# Side-chain changes in a minibinder against a cytochrome b5 heme-binding domain-containing protein

The target was a bacterial cytochrome b5 heme-binding domain-containing protein, or possibly one domain of it.

Target sequence: MVNKTVMKKSTTEADNQPFQWNILSLRLPRLVEAHPGGQQVLHILTTQTRPLWPQTELEVPMATLSARMGAALRSAHNAGHVVRSLESAERILAAQERGLGLVDRHSGVTRGVRVSRLLVLADDGAERFYRQVERLLRRYGPRVLAVRIYADADALGELLFGTKGRARLLMLNHKEAVSAFLLAMTDP

Starting binder: SKEEKLFIRFLELMNEESDEDSEKRKEALRELFKEYGINFPKDYELTEEFFEELGEAFEDFLEKQ

This is the structural model for those sequences.
């Protein structure tokens, strides 16, 4: 048995060990935590999950693409907060990590594990794509969360980029965009 | 403390409201961090997305104090 949900603190320090993502330590953006819907968001993210791809232990939240979620994505796009490709997302996350690390080292601040970036994933990717996403999540987690939606890349891309738009991955690259999308996962 | 002062000054600069001032704000923030010994490489692009992520962490820090 190789697929398990891990819901505890790890005592393992080895860099080559299986990824541990502690759902109990999941911290949402401050706006979501303070929002009346924040508990429902946390409930959805921790209970509506499945393995990101066969044979992985990494579970990700699943969601049906609602009109509210679509509107949140369009608002993020119009505000310039959407990154369209895995390659661009990784490049941006790496640059942000370097700057955050510089500040952390010199200020003595221990950053929390709040989600600050969100990957929205179409459901029709090849296994290779989801393995690449998993490597990104392991490298930049826990501040990067992924949500896999029950929609294909055509549906996701057409939402933002019009006819013949395609997007297998969108990264929400701003706390306001992340917060609005997460809250849109709940019912009003 | 020195860190608290940095974080408060950072958040004050981030709360200034002017579209014309966004590049001026970036320069002021770079100088602020430099004053506290935090030197970003010259080729490192300071973005609004980076600063907003820092702001959330700084607010968390200040609430612990």

Every structure and outcome here was computed, and none was measured at the bench.

## 1. Y44K and E53P

The binding outlook for Y44K with E53P was strongly negative against the starting design, which served as the template (the best design so far). Binder loop residue Y44 had hydrogen-bonded to the backbone of target A95 and G99, while E53 in helix 3 met target L100, S116, R117 and R143. The candidate could not be placed reliably and was dropped. Proline may have disrupted the helix, but its effect could not be separated from the lysine's.

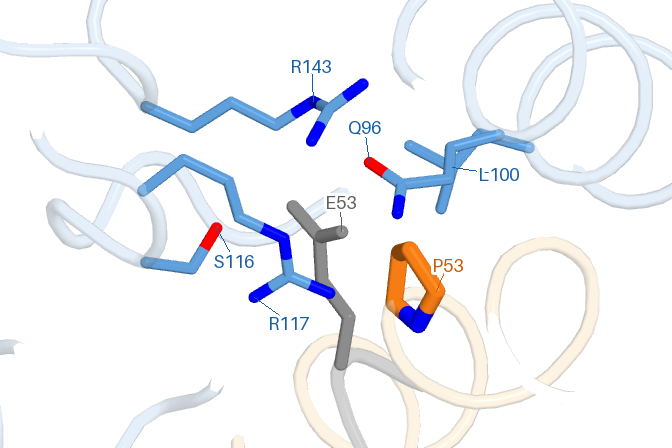
E53P near target L100, S116, R117 and R143, with the old side chain gray, the new one orange and target residues blue. Dashes in these pictures mark polar contacts in a single prediction; the text goes by what most predictions agree on, which may be fewer bonds.

## 2. E3Q and Y44F

Against the template, E3Q with Y44F was predicted to make a poorer binder. In binder helix 1, Q3 stayed against target S107 and added a hydrogen bond to its backbone. Binder F44 still touched target G99 but lost the backbone hydrogen bonds to A95 and G99. The missing hydroxyl seemed the likelier cause, though neither change was tested alone. Neither was kept.

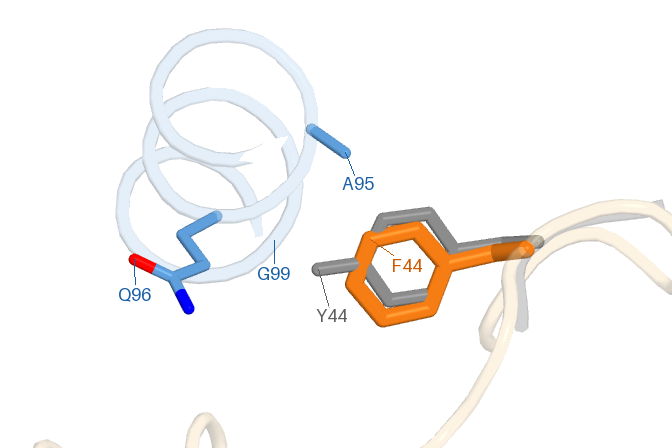
Y44F beside target A95, Q96 and G99.

## 3. E49L

Introduced into binder helix 3, E49L severely compromised predicted affinity. Leucine preserved the backbone hydrogen bond to target R117 and the contact with N173, and also reached H174. Elsewhere, binder E53 lost its packing against target S116, and E56 rearranged around target R30. These contacts did not readily explain so large a loss, although a polar side chain may suit this polar patch better. The template kept E49.

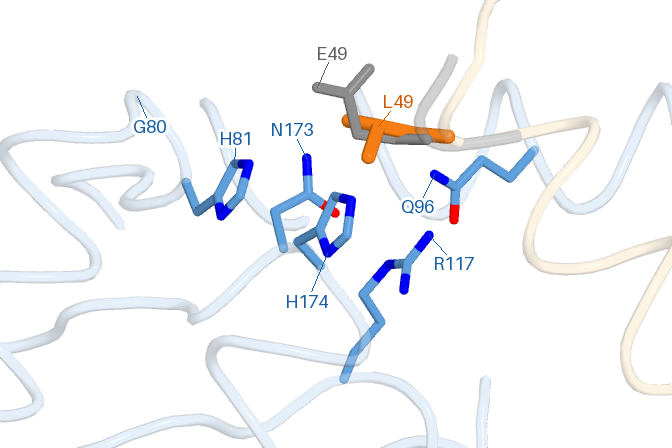
E49L with target R117, N173 and H174.

## 4. L54V and E59K

For L54V with E59K, both in helix 3, the modelled binding outlook was roughly neutral. The shorter V54 held on to target V103 but no longer reached L100. Binder K59 replaced a salt bridge to target R30 with a positive charge near R30 and K175. Binder E56 gained salt bridges to those same residues, which may have offset the costs. With no clear gain, the template stood.

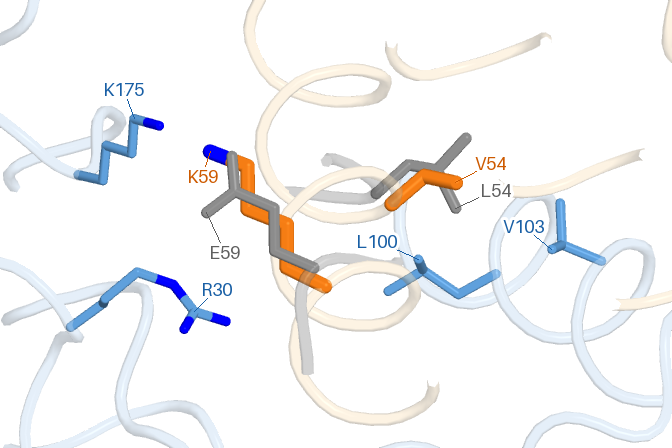
L54V and E59K with target R30, L100, V103 and K175.

## 5. D60N and F61E

Compared with the template, D60N with F61E was expected to leave the binder weaker. Late in helix 3, D60 had formed salt bridges with target R30 and R114, whereas neutral N60 only grazed the surface. Binder E61 still met target V109 and added hydrogen bonds to T110. Those bonds apparently did not make up for losing the charge pairing, the aromatic ring, or both, and the pair was discarded.

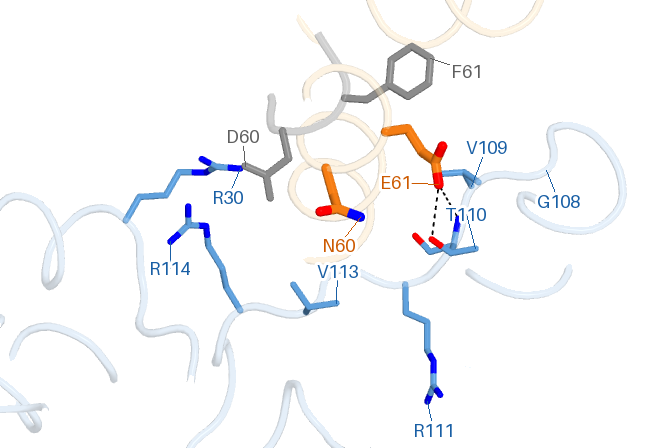
D60N and F61E among target R30, V109, T110 and R114.

## 6. I38L

Placed in the binder's loop, I38L gave a much lower computed affinity. Isoleucine had rested against target L102 and H106, while leucine lay against V103 and H106. The two side chains differ only in branching, so the loss suggested that shape mattered here beyond simple hydrophobicity. I38 stayed.

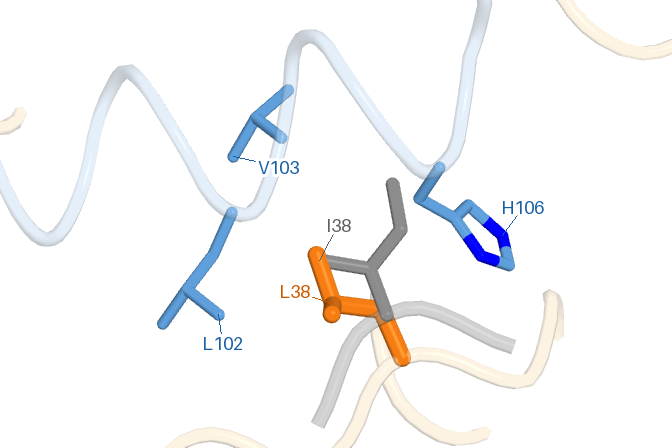
I38L next to target L102, V103 and H106.

## 7. I38W and E56I

The predicted outlook for I38W with E56I was strongly negative. Like leucine, binder W38 touched target V103 and H106 and gave up L102. In helix 3, I56 met target S116 in place of R30 and R114, losing a hydrogen bond to the R30 backbone. The whole binder shifted, and its Y44 lost the hydrogen bond to target G99. Tryptophan's bulk may have displaced the loop, but removing the acid could also have contributed. Both changes were dropped.

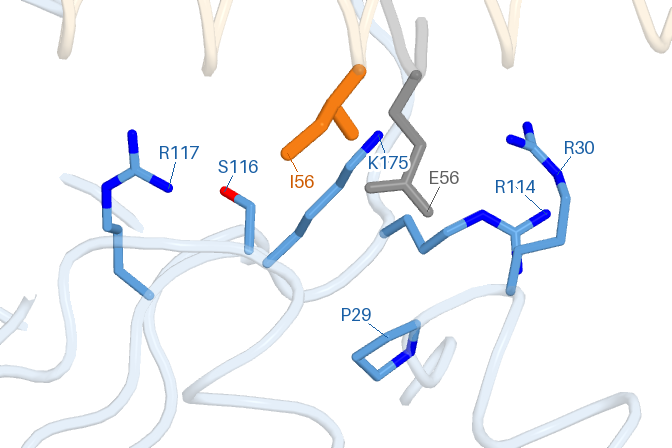
E56I with target R30, R114, S116 and K175.

## 8. E49R and E59Q

Against the template, E49R with E59Q was predicted to produce a far poorer binder. Binder R49 kept contact with target N173 and hydrogen-bonded to the G80 backbone, but its own backbone bond to target R117 was gone. Binder Q59 touched target R30 without a salt bridge. The binder moved, and its F7 left target S107 and V109. Making helix 3 less negative plausibly suited this arginine-rich surface badly, and the template was unchanged.

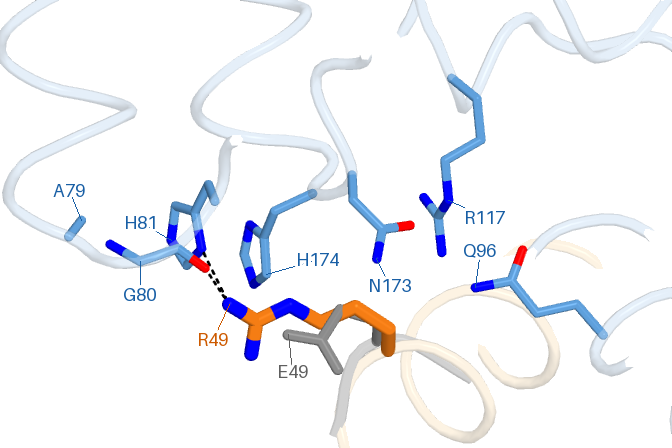
E49R near target G80, R117 and N173.

## 9. F40I and E53D

Introduced together, F40I and E53D sharply reduced the expected affinity. Binder loop residue F40 had covered target L102 and V103, and E53 had lain against target L100 and S116. No dependable bound arrangement emerged, so there were no new contacts to read. Losing the ring may have loosened the loop, and aspartate is shorter and less helix-friendly than glutamate. Either could have been responsible, and neither went forward.

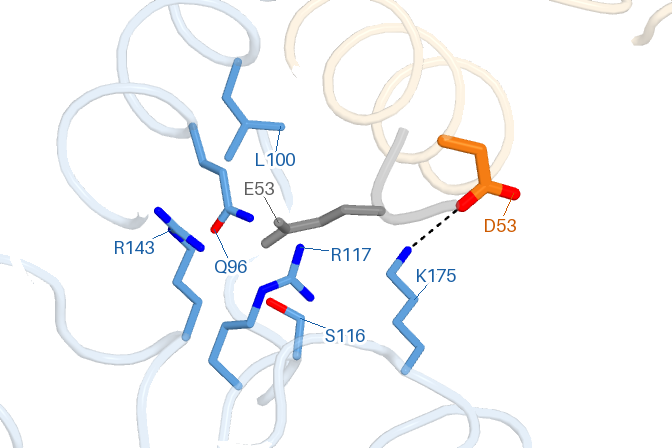
E53D with target L100, S116, R117 and R143.

## 10. P41K and E52M

For P41K with E52M, the computed binding outlook was very unfavorable. Binder P41 had only brushed target L102, but E52 in helix 3 had paired with target R117, contacted H174 and hydrogen-bonded to the K175 backbone. This candidate also lacked a convincing placement. Methionine cannot reproduce those polar interactions, and replacing proline may have relaxed the loop, so the cause stayed ambiguous. The template retained both original residues.

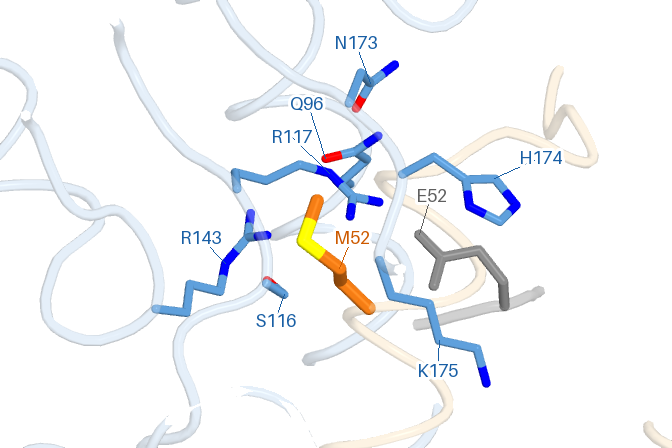
E52M, overlaid on the template's pose, with target R117, H174 and K175.

## 11. Y44L and L54M

Relative to the template, Y44L with L54M was modelled as a much weaker binder. Binder L44 touched target A95 and R98 but could not make tyrosine's hydrogen bonds, whereas M54 preserved the contacts with target L100 and V103. A new salt bridge from binder D43 to target R98 did not rescue the candidate, which was set aside. Suspicion again fell on the lost tyrosine, though the pairing prevented proof.

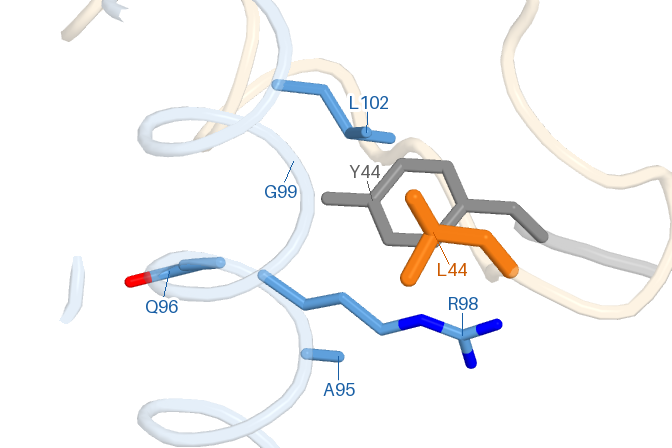
Y44L beside target A95, R98 and G99.

## 12. F7L

Introduced into helix 1, F7L left predicted affinity essentially conserved. Leucine kept the contact with target V109 and lost S107, which binder E3 also released. Meanwhile, binder Y44 picked up target R98, and binder F58 reached target V109. The ring at position 7 thus appeared dispensable, but replacing it offered no advantage and F7 remained.

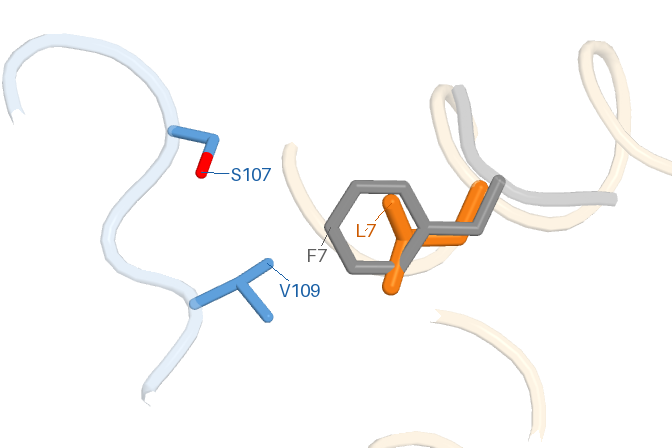
F7L with target S107 and V109.

## 13. F58L

The predicted binding outlook for F58L was negative. From helix 3, F58 had reached target V103, while the smaller leucine made no persistent contact with the target. Binder E56 also traded its contacts with target R30 for a salt bridge to K175. As a lone change, this suggested that phenylalanine's size helped fill the hydrophobic interface, and F58 was retained.

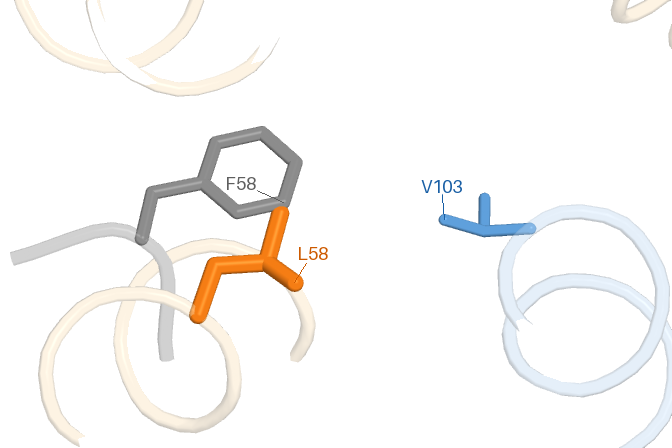
F58L opposite target V103.

## 14. F40I and Y44M

Against the template, F40I with Y44M was predicted to leave a far poorer binder. The changes removed both the ring lying on target L102 and V103 and the tyrosine bonded to the backbone of target A95 and G99. No trustworthy complex resulted, and the candidate was rejected. That fitted a need for aromatic residues in the binder's loop without showing which mattered more.

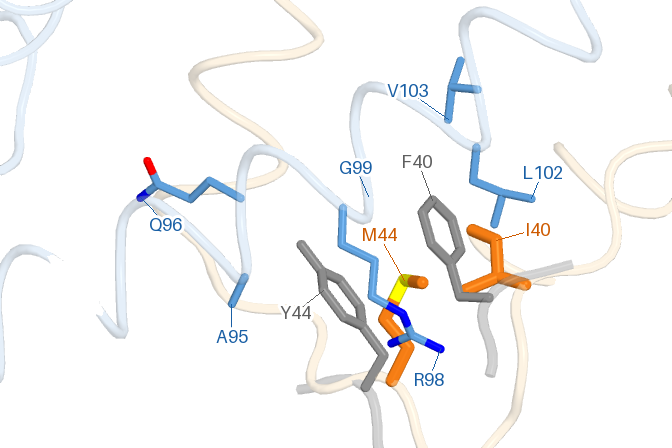
F40I and Y44M along target A95, G99, L102 and V103.

## 15. E53V

Introduced alone, E53V improved the predicted affinity. Valine kept the contact with target L100 while giving up the hydrogen bond to S116 and the salt bridges to R117 and R143. Elsewhere, binder E56 gained a salt bridge to target R30, and binder F7 lost its contacts with target S107 and V109.

A charged group partly buried beside leucine may have cost more in lost hydration than its salt bridges returned. The result also suggested that lost salt bridges alone had not sunk the E53P and E53D candidates. The E53V design became the template.

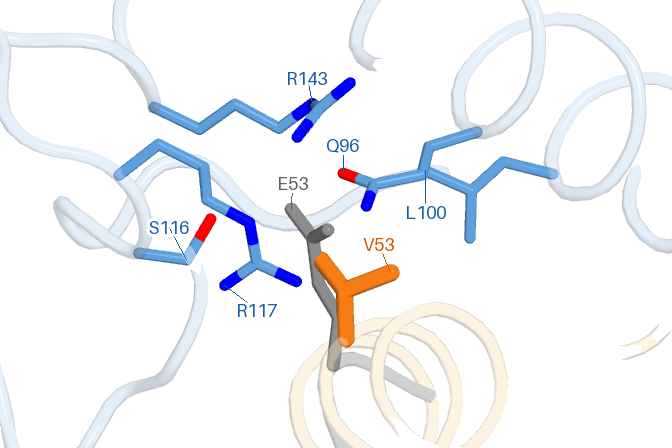
E53V among target L100, S116, R117 and R143.

## 16. A57I and F61W

On the new template, the computed binding outlook for A57I with F61W was positive. In helix 3, I57 kept alanine's contact with target R111 and extended to L100. Binder W61 stayed against target V109 and hydrogen-bonded to the G108 backbone, which an indole NH can do and phenylalanine cannot. Binder E3 also bonded to that backbone, while F40 lost target V103. Fuller packing and the added hydrogen bonds could both have helped, and the two changes were carried forward together.

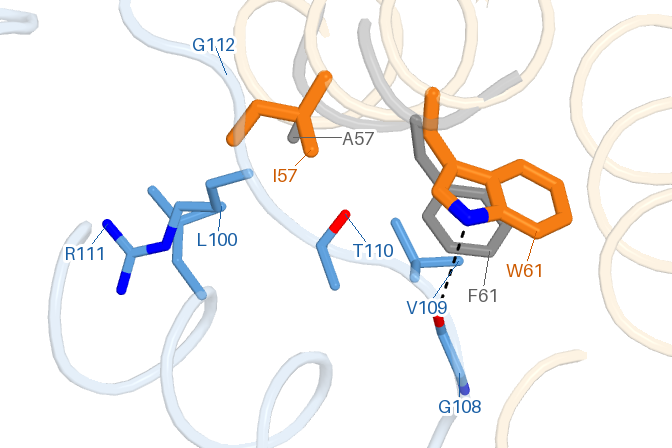
A57I and F61W with target L100, G108, V109 and R111.

## The final design and what the target wanted

The best design carried E53V, A57I and F61W. It had a confidently modelled interface and was predicted to bind far better than the start.

Final binder: SKEEKLFIRFLELMNEESDEDSEKRKEALRELFKEYGINFPKDYELTEEFFEVLGEIFEDWLEKQ

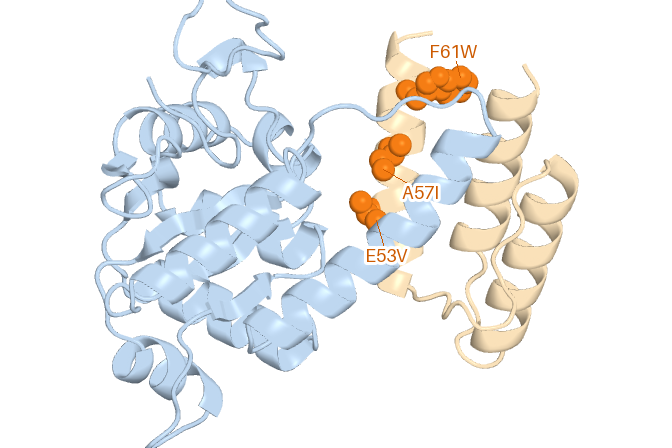
The whole final complex, with the target pale blue, the binder pale orange and the changed side chains as orange spheres.

The predictions favored hydrophobic coverage of the target helix bearing G99, L100, L102 and V103. Binder F50, V53, L54 and I57 gathered around target L100, with compact valine preferred to glutamate at 53. Large aromatics at binder 58 and 61 met target V109, and tryptophan at 61 also supplied a hydrogen bond to the target backbone. In the binder's loop, the favored residues were isoleucine at 38 and, judging only from paired changes, phenylalanine at 40 and a hydrogen-bonding tyrosine at 44.

Around that core, the predictions favored acids facing the target's basic residues: binder E52 with target R117, E56 with target R30 and K175, and D60 with target R30 and R114. Glutamate was also preferred at binder 49, although its contacts did not show why. Binder positions 7, 54 and 59 showed some tolerance, the last two when changed together.

The predictions argued against reshaping the binder's I38, shrinking F58, replacing Y44 or E49, and probably against putting proline in helix 3. Most candidates that removed an acid from that helix fared badly, but E53V showed that even a salt-bridged glutamate was worth questioning when it sat against a hydrophobic patch.